The target is a bacterial plasmid stabilization protein, or possibly one domain of it. The site combines an N-terminal strand with neighboring helices, where hydrophobic side chains lie among lysines and an arginine. The binder is a nanobody, numbered sequentially and not by an antibody scheme. All structures and binding outcomes here are computed, not measured, and may be mistaken.

Target sequence: MYNLIVKKSVKKDIEDINRDDLQRIADNIRVLKFNPLPPGVKKIKKGKEFYYRLRQGNFRIGYRFDSTEKLIEIIYVRRRSERTYL

Starting nanobody: QVQLQESGGGLVQAGGSLRLSCAASGNIDSIFLMGWYRQAPGKERELVASITLFGETDYADSVKGRFTISRDNAKNTVYLQMNSLKPEDTAVYYCAAQVAKEGQVISPRPEAMDYWGQGTQVTVSS

Structure prediction before any mutation:
């Protein structure tokens, strides 16, 4: 099972999330600790690096993991933006 | 700096209940985990229950199903509801907090705690 690291900024990302949504996010993070590549995960390239993104309802969880050290780093928790294309 | 203040300890008969409170003050925005730990005479301090910033909980096997940790984010306070108390639950109970540091693993281990309260005595008589 993986150990969890959380970027300092994540506390601000989640401070306004209601209890029910936060529980669903926590459940998804718990799943990642057993399997860091569950179905539906997307690999996101950002510059020279990459991270993974998992969707939970109206939220996206950005993360990386190290399978050798058994570490998961939560990078962000962000609300999905609605599309505004006209 | 983070300051932790426990309350709610006392003497109770076996089978009874107590609710502990721990209020955090100071640089509370940095807290990523809070927990309750206990130390009986001649024993090392051990995890009782912890809760992360996500609300993920962890419990010692000896208290599972009897104790419940909860958090009120608006008050920066964690609670430990202790039901069906047994004489072996007798100990000094400490509140502790782990703060965010870049790259630090979130861990409920006592050695990973950055701040400790003064402790509150819980005594369970038979």
């Amino acid at each position: 099972m993986y150990n969890l690291i959380v970027k300092k900024s994540v506390k601000k990302d989640i401070e306004d999330i209601n209890r029910d949504d936060l529980q669903r996010i926590a459940d998804n993070i718990r799943v990642l600790k057993f399997n860091p590549l569950p179905p539906g995960v997307k690999k996101i390239k950002k510059g020279k690096e990459f991270y993974y993104r998992l969707r939970q309802g109206n939220f996206r969880i950005g993360y990386r993991f190290d399978s050798t050290e058994k570490l998961i780093e939560i990078i962000y928790v962000r609300r999905r933006s609605e599309r505004t294309y006209l | 700096q983070v300051q932790l203040q426990e309350s709610g300890g006392g003497l109770v008969q076996a089978g009874g209940s107590l609710r502990l409170s721990c209020a955090a003050s100071g640089n509370i925005d940095s807290i990523f985990l809070m927990g309750w730990y206990r130390q009986a005479p001649g024993k090392e301090r051990e995890l009782v229950a912890s809760i992360t910033l996500f609300g993920e909980t962890d419990y010692a096997d000896s208290v599972k199903g009897r104790f419940t940790i909860s958090r009120d984010n608006a008050k920066n306070t964690v609670y430990l509801q202790m039901n069906s108390l047994k004489p072996e639950d007798t100990a000094v109970y400490y509140c502790a907090a782990q703060v965010a540091k870049e790259g630090q693993v979130i861990s409920p281990r006592p050695e990973a705690m950055d701040y400790w309260g003064q402790g509150t005595q819980v005594t369970v008589s038979s």

In the starting model, CDR1 lies against target residues Val6, Lys7, Lys8 and Lys11. CDR2 meets the helices around target Ile14 and Ile29, and CDR3 runs along the strand at target Asn3 and Leu4.

## Mutant 1: Asp29→Glu

The Asp29→Glu mutant is set against the starting design, and its predicted binding is indistinguishable. Both acids in this CDR1 position only graze target Lys11, so the extra methylene yields no salt bridge. The mutation is not retained.

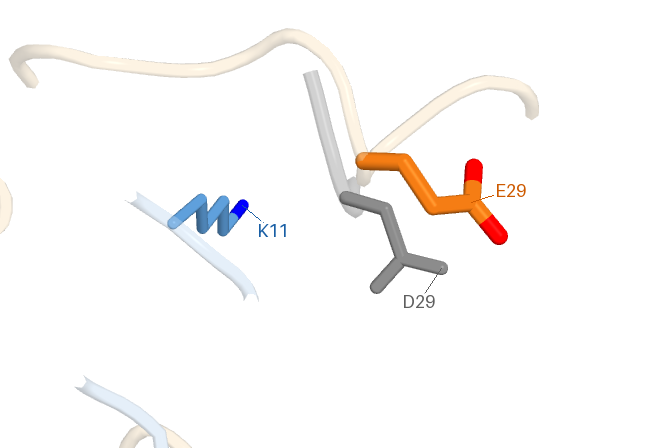
Asp29→Glu near target Lys11, with the old side chain in gray, the new one in orange and target residues in blue. The close-ups each come from a single predicted structure, whose polar contacts are dashed; the text goes by what most predictions agree on, which may be fewer bonds.

## Mutant 2: Ala100→Leu

The binder bearing Ala100→Leu is predicted to hold the target better than the starting design. In CDR3, alanine scarcely reaches target Lys8, whereas leucine rests against both Val6 and Lys8, probably covering nonpolar surface that a methyl group leaves open.

Binder Glu102 also gains packing and a backbone hydrogen bond at target Lys8. Binder Phe32 leaves target Lys7 and Lys8, and binder Ile28 loses its hydrogen bond to target Lys11. This mutant becomes the best design so far.

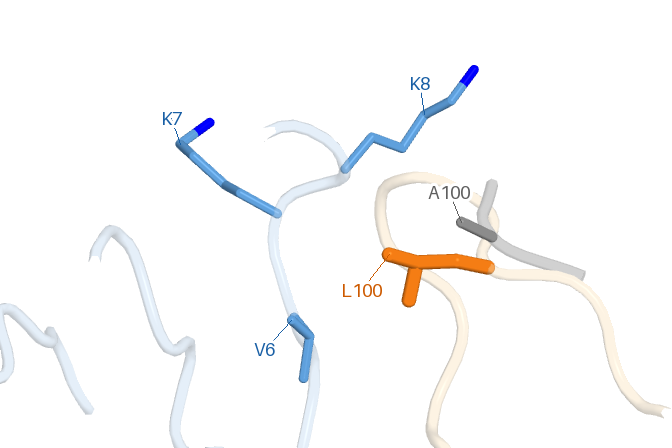
Ala100→Leu with target Val6, Lys7 and Lys8.

## Mutant 3: Val105→Ile + Ile106→Val

Predicted engagement of the target persists essentially unchanged with Val105→Ile + Ile106→Val. In CDR3, Ile105 keeps the contact with target Asn3 and extends to Leu71. Val106 preserves the main-chain hydrogen bond to target Leu4, which does not require a particular side-chain length. Neither mutation is kept.

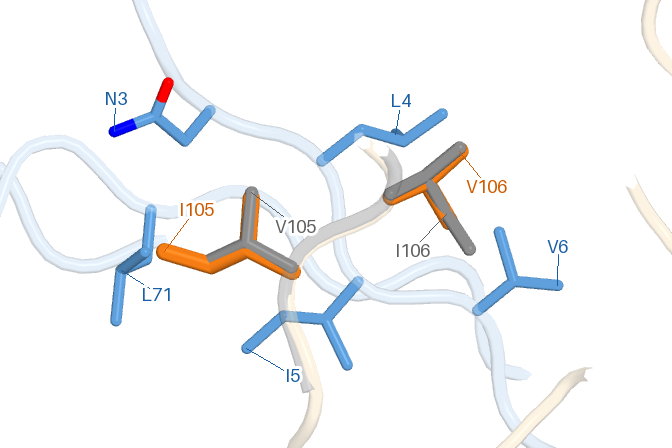
Val105→Ile + Ile106→Val with target Asn3, Leu4, Ile5, Val6 and Leu71.

## Mutant 4: Leu53→Ile + Gln104→Gly + Val105→Ile

Set against the best design so far, Leu53→Ile + Gln104→Gly + Val105→Ile is far inferior in predicted binding. Beforehand, Leu53 in CDR2 contacts target Lys11, Gln104 in CDR3 skims Leu4 and Ile5, and Val105 meets Asn3. The mutant has no reliable modelled position on the target, so contacts cannot explain the loss. All three mutations are discarded.

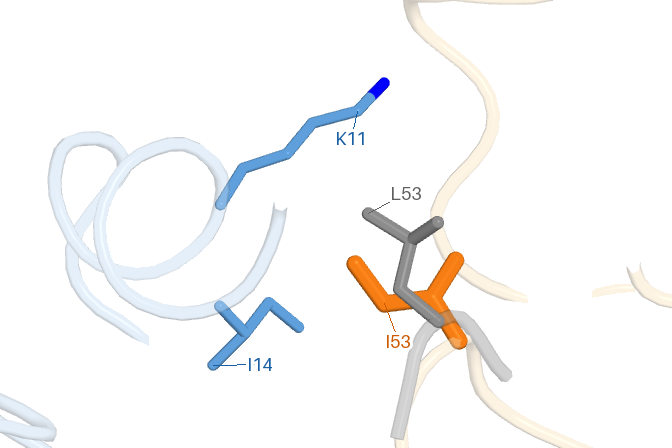
Leu53→Ile with target Lys11 and Ile14.

## Mutant 5: Leu53→Tyr + Glu56→Asp

The binder bearing Leu53→Tyr + Glu56→Asp is expected to bind better than the best design so far. Leucine meets only target Lys11, while the broad tyrosine ring spreads along the helix over Lys11, Ile14 and Glu15. Shortening the acid at CDR2 position 56 moves its salt bridge from target Lys33 to Arg30. The wider packing is a plausible cause, but this mutant cannot separate the two mutations. Both are carried forward.

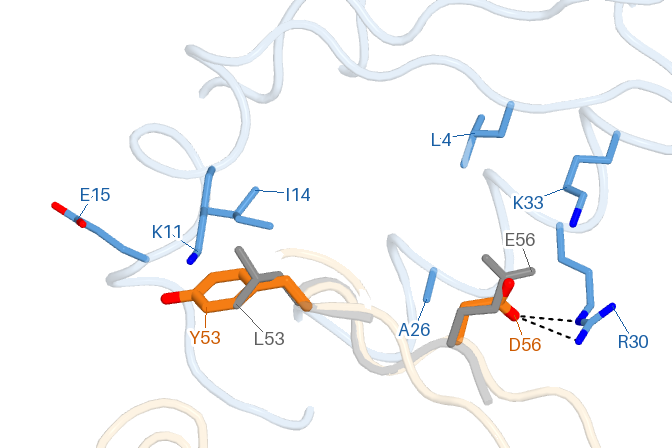
Leu53→Tyr + Glu56→Asp with target Lys11, Ile14, Glu15, Arg30 and Lys33.

## Mutant 6: Ser30→Asp + Asp56→Trp + Glu102→Ser

Predicted engagement intensifies with Ser30→Asp + Asp56→Trp + Glu102→Ser. In CDR1, Ser30 only brushes target Lys11, whereas Asp30 lies against Lys8 and forms a salt bridge with it. Trp56 trades the salt bridge to target Arg30 for a broad contact with Leu4, Ala26, Ile29, Arg30 and Lys33. Ser102 gives up the glutamate's contacts with target Lys8 but removes a negative charge near target Glu73.

Binder Tyr53 and Phe54 now also reach target Leu22, although Phe54 leaves Val10. Any of the three mutations could contribute, and together they define the new best design so far.

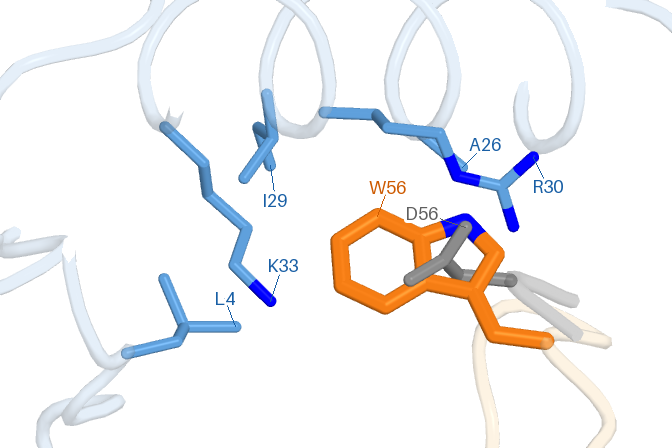
Asp56→Trp with target Leu4, Ala26, Ile29, Arg30 and Lys33.

## Mutant 7: Tyr53→Ile + Ser102→Glu + Val105→Ile

The Tyr53→Ile + Ser102→Glu + Val105→Ile mutant proves far inferior in computed binding to the best design so far. Ile53 retains target Lys11 and Ile14 but loses Leu22, and Ile105 exchanges target Ile5 for Leu71. Glu102 again sits near target Glu73, now without its former Lys8 contacts. Binder Trp56 also loses target Lys33. Reduced packing and charge repulsion may both matter, and the set is rejected.

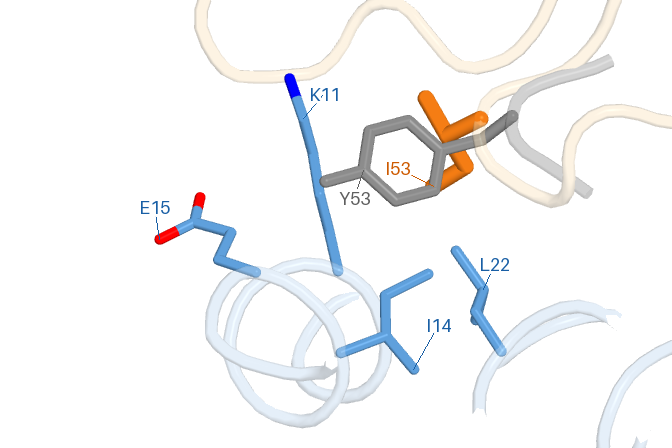
Tyr53→Ile with target Lys11, Ile14, Glu15 and Leu22.

## Mutant 8: Ile106→Pro

The binder bearing Ile106→Pro is predicted to bind far worse than the best design so far. Ile106 pairs its main chain with that of target Leu4, and the mutant yields no dependable bound structure. Proline lacks an amide hydrogen and restricts backbone angles, so it probably disrupts a pairing that valine preserves. Ile106 stays.

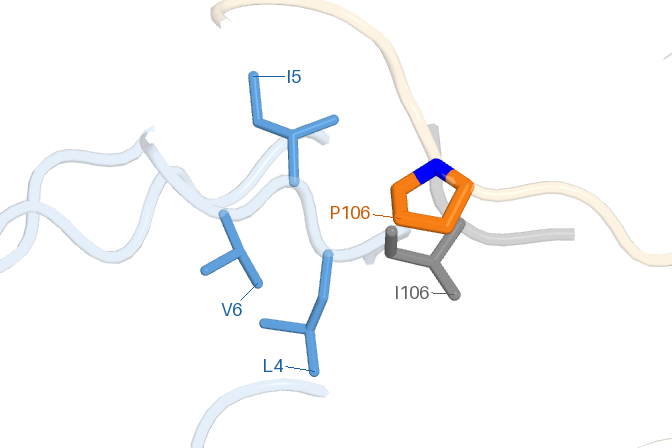
Ile106→Pro with target Leu4, Ile5 and Val6.

## Mutant 9: Phe32→Tyr + Val105→Ile + Met113→Leu

Predicted engagement wanes sharply with Phe32→Tyr + Val105→Ile + Met113→Leu. Before mutation, Phe32 in CDR1 sits against target Val6 and Val105 against Asn3 and Ile5, while Met113 in CDR3 has no lasting target contact. The mutant cannot be placed on the target with any certainty. An added hydroxyl near nonpolar target Val6 or an altered CDR3 shape might be responsible, but neither is demonstrated. None of the mutations is kept.

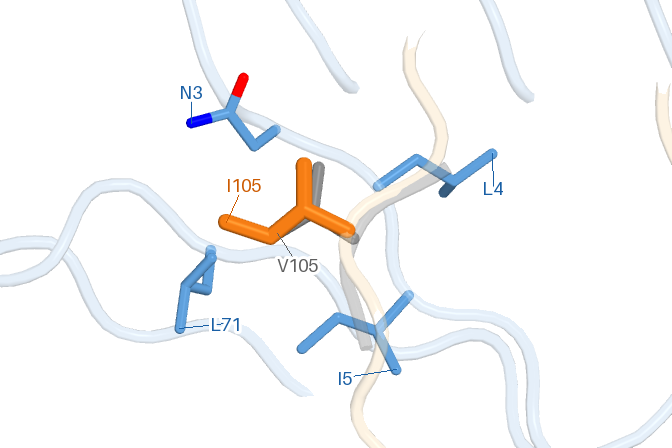
Val105→Ile with target Asn3, Leu4, Ile5 and Leu71.

## Mutant 10: Tyr53→Ile

Compared with the best design so far, Tyr53→Ile alone is inferior in predicted binding. Isoleucine still meets target Lys11 and Ile14 but falls short of Leu22. Binder Phe54 loses target Leu22 too, and Trp56 loses Lys33, suggesting that the ring helps seat the whole CDR2 loop. The decline is smaller than in mutant 7, so the other mutations there probably add to the loss. Tyr53 is retained.

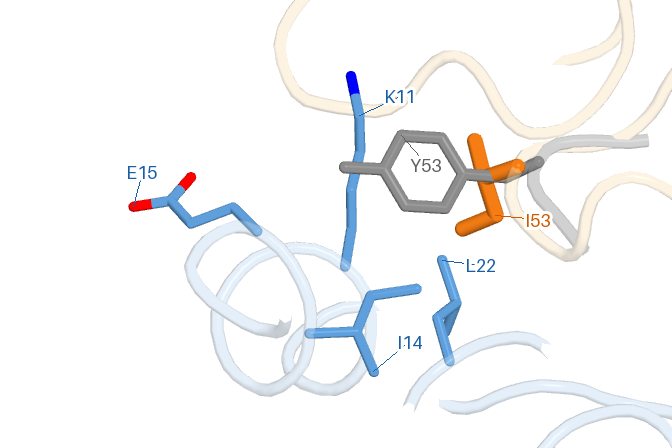
Tyr53→Ile alone, with target Lys11, Ile14, Glu15 and Leu22.

## Mutant 11: Trp56→Glu

The binder bearing Trp56→Glu is expected to hold the target less well than the best design so far. The original glutamate recovers its salt bridge to target Lys33 but gives up the indole's extensive packing. Binder Tyr53 and Phe54 lose target Leu22, and Asp30 no longer packs against Lys8. Despite the nearby positive charges, covering this surface appears more valuable than pairing with one of them. Trp56 stays.

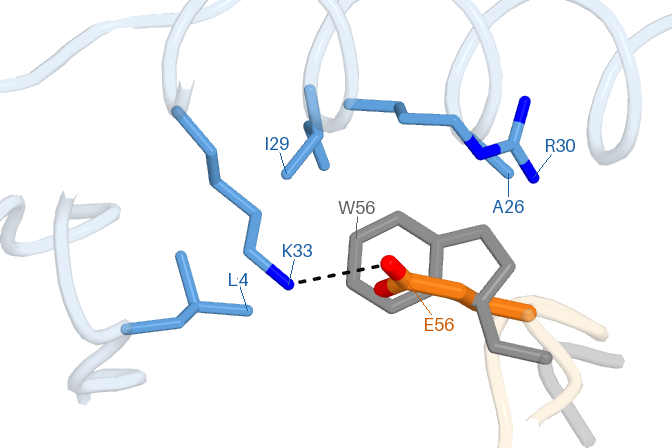
Trp56→Glu with target Leu4, Ala26, Ile29, Arg30 and Lys33.

## Mutant 12: Trp56→Tyr + Leu100→Ile + Val105→Leu

Computed engagement falls steeply with Trp56→Tyr + Leu100→Ile + Val105→Leu. Tyr56 keeps target Ile29, Arg30 and Lys33, adding a hydrogen bond to the last, but misses Leu4 and Ala26. Ile100 retains target Val6 and Lys8, while Leu105 keeps Asn3 and loses Ile5. Binder Ile31 also loses its backbone hydrogen bond to target Lys11. No single mutation can be blamed, and all are dropped.

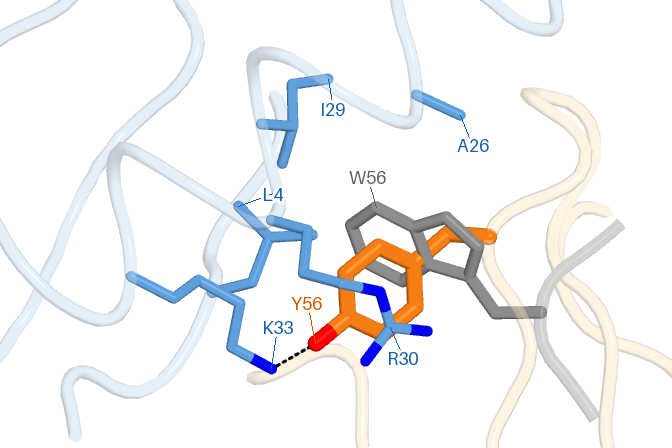
Trp56→Tyr with target Leu4, Ala26, Ile29, Arg30 and Lys33.

## Mutant 13: Val105→Ile

The Val105→Ile mutant is indistinguishable in predicted binding from the best design so far. Isoleucine keeps target Asn3 and Ile5 and adds Leu71, to no evident benefit. This mutation alone is therefore unlikely to explain the losses in mutants 4, 7 and 9. Val105 remains.

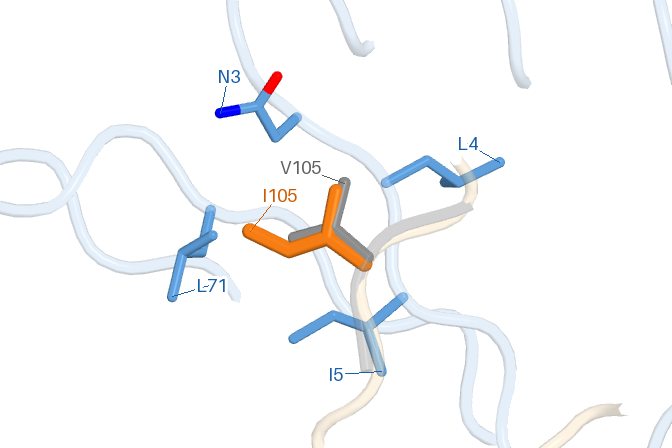
Val105→Ile alone, with target Asn3, Leu4, Ile5 and Leu71.

## Mutant 14: Tyr53→Met

The binder bearing Tyr53→Met is predicted to bind worse than the best design so far. Methionine contacts target Lys11 but neither Ile14 nor Leu22. Binder Phe54 gains target Leu4 and loses Leu22, and Ile31 loses its hydrogen bond to Lys11. Like branched isoleucine, this flexible chain seems a poor substitute for a broad ring, and it is not kept.

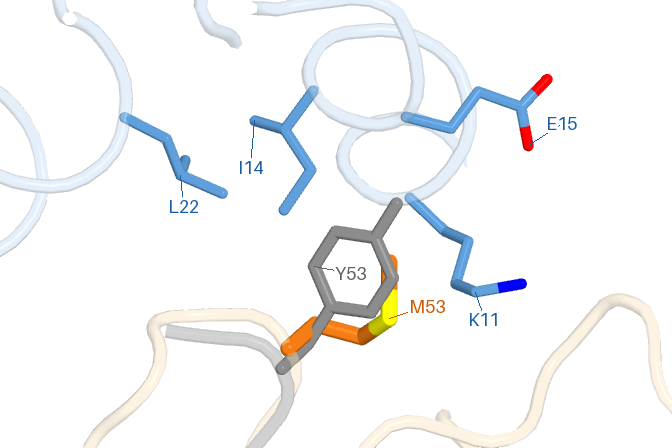
Tyr53→Met with target Lys11, Ile14, Glu15 and Leu22.

## Mutant 15: Trp56→Ser

Predicted engagement wanes greatly with Trp56→Ser. Of the surface that tryptophan covers, serine only grazes target Ala26, and binder Tyr53 and Phe54 again lose target Leu22. Serine offers neither bulk nor a salt bridge, which may explain why it fares even worse than glutamate. The mutation is rejected.

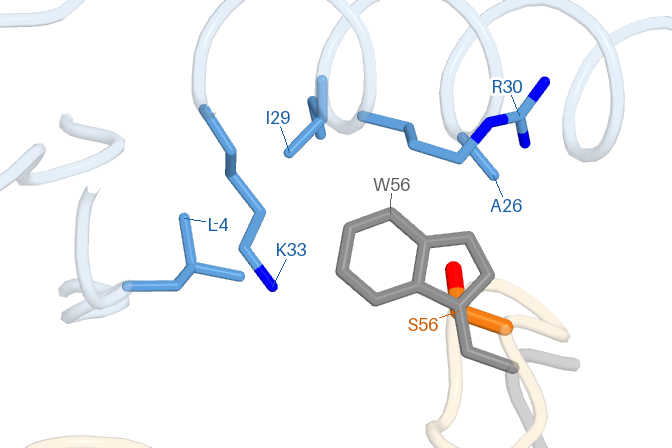
Trp56→Ser with target Leu4, Ala26, Ile29, Arg30 and Lys33.

## Mutant 16: Gly103→Ile + Val105→Thr

Set against the best design so far, Gly103→Ile + Val105→Thr is far inferior in modelled binding. In CDR3, Gly103 skims target Ile5, whereas Ile103 finds no stable partner. Thr105 replaces a methyl with a hydroxyl, and its contacts with target Asn3 and Ile5 become marginal. A new main-chain hydrogen bond from binder Gln104 to target Val6 does not compensate. Lost packing or lost glycine flexibility could be responsible, and both mutations are discarded.

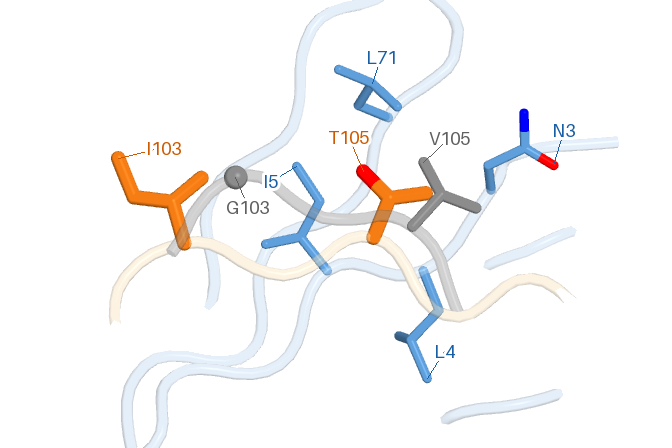
Gly103→Ile + Val105→Thr with target Asn3, Leu4, Ile5 and Leu71.

## Mutant 17: Leu100→Ile + Gly103→Ser

The binder bearing Leu100→Ile + Gly103→Ser is expected to bind far worse than the best design so far. Ile100 still packs against target Val6 and Lys8, and Ser103 makes only glancing contact with Ile5, Val6, Lys7 and Glu73. These contacts do not explain the decline. Either mutation could disturb the shape of CDR3, and each position is also changed in another unfavorable mutant, but neither is tested alone here. Both are dropped.

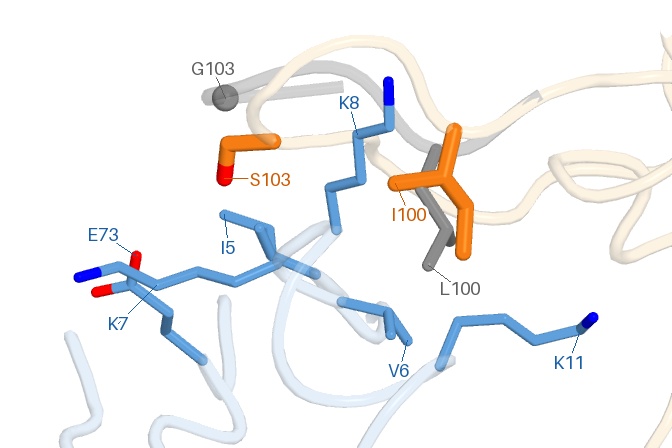
Leu100→Ile + Gly103→Ser with target Ile5, Val6, Lys7, Lys8 and Glu73.

## Mutant 18: Phe54→Leu

Predicted engagement weakens with Phe54→Leu. In CDR2, phenylalanine lies among target Ile14, Leu22, Ala26 and Ile29. Leucine keeps the others but loses Ile29, while binder Tyr53 exchanges target Leu22 for Glu15. The smaller side chain probably underfills this hydrophobic patch, and Phe54 is retained.

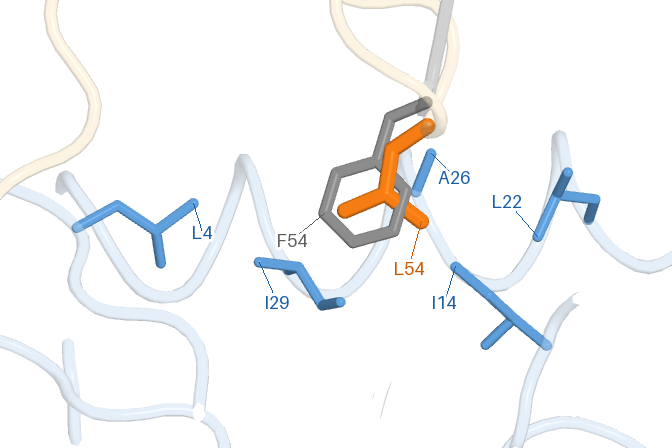
Phe54→Leu with target Leu4, Ile14, Leu22, Ala26 and Ile29.

## Mutant 19: Gln104→Gly

The Gln104→Gly mutant is about equal in predicted binding to the best design so far. Either residue only brushes target Leu4 and Ile5, so the side chain appears dispensable. With Val105→Ile also neutral, Leu53→Ile becomes the likeliest cause of the loss in mutant 4, although the backgrounds differ and the combination may matter. Gln104 stays.

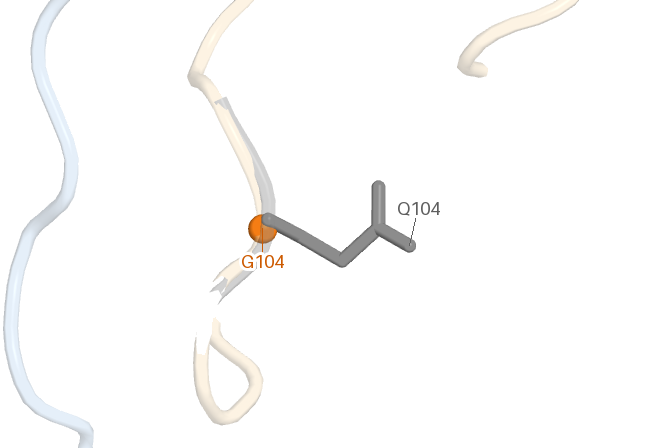
Close-up of Gln104→Gly, with no target residue near enough to be drawn.

## Overall best design

Mutant 6 is the best design overall, with far better predicted binding than the start and a well-defined modelled interface. It carries Ser30→Asp + Leu53→Tyr + Glu56→Trp + Ala100→Leu + Glu102→Ser.

Final sequence: QVQLQESGGGLVQAGGSLRLSCAASGNIDDIFLMGWYRQAPGKERELVASITYFGWTDYADSVKGRFTISRDNAKNTVYLQMNSLKPEDTAVYYCAAQVLKSGQVISPRPEAMDYWGQGTQVTVSS

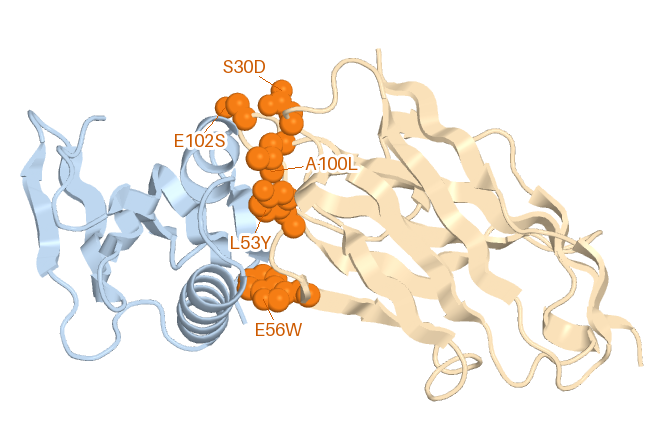
The whole final complex, with the target in pale blue, the binder in pale orange and the side chains that differ from the start as orange spheres.

## What the target wants from a binder

The predictions favor large aromatic side chains in CDR2, laid across the target helices. Binder Tyr53 covers target Lys11, Ile14 and Leu22, Phe54 spans Ile14, Leu22, Ala26 and Ile29, and Trp56 reaches from Leu4 to Arg30 and Lys33. Every single substitution tried for these rings lowers predicted binding, even one that forms a salt bridge.

In CDR3, the predictions favor leucine over alanine at position 100, against target Val6 and Lys8. They also favor valine or isoleucine at 105 and a residue at 106 whose main chain can pair with target Leu4. Positions 29 and 104 tolerate the substitutions tried.

Asp30 opposite target Lys8, an uncharged residue at 102 near target Glu73, and retention of Phe32 and Gly103 are supported only by combined mutants. The clearest choices to avoid are proline at 106, serine or glutamate at 56, and aliphatic replacements for the rings at 53 and 54.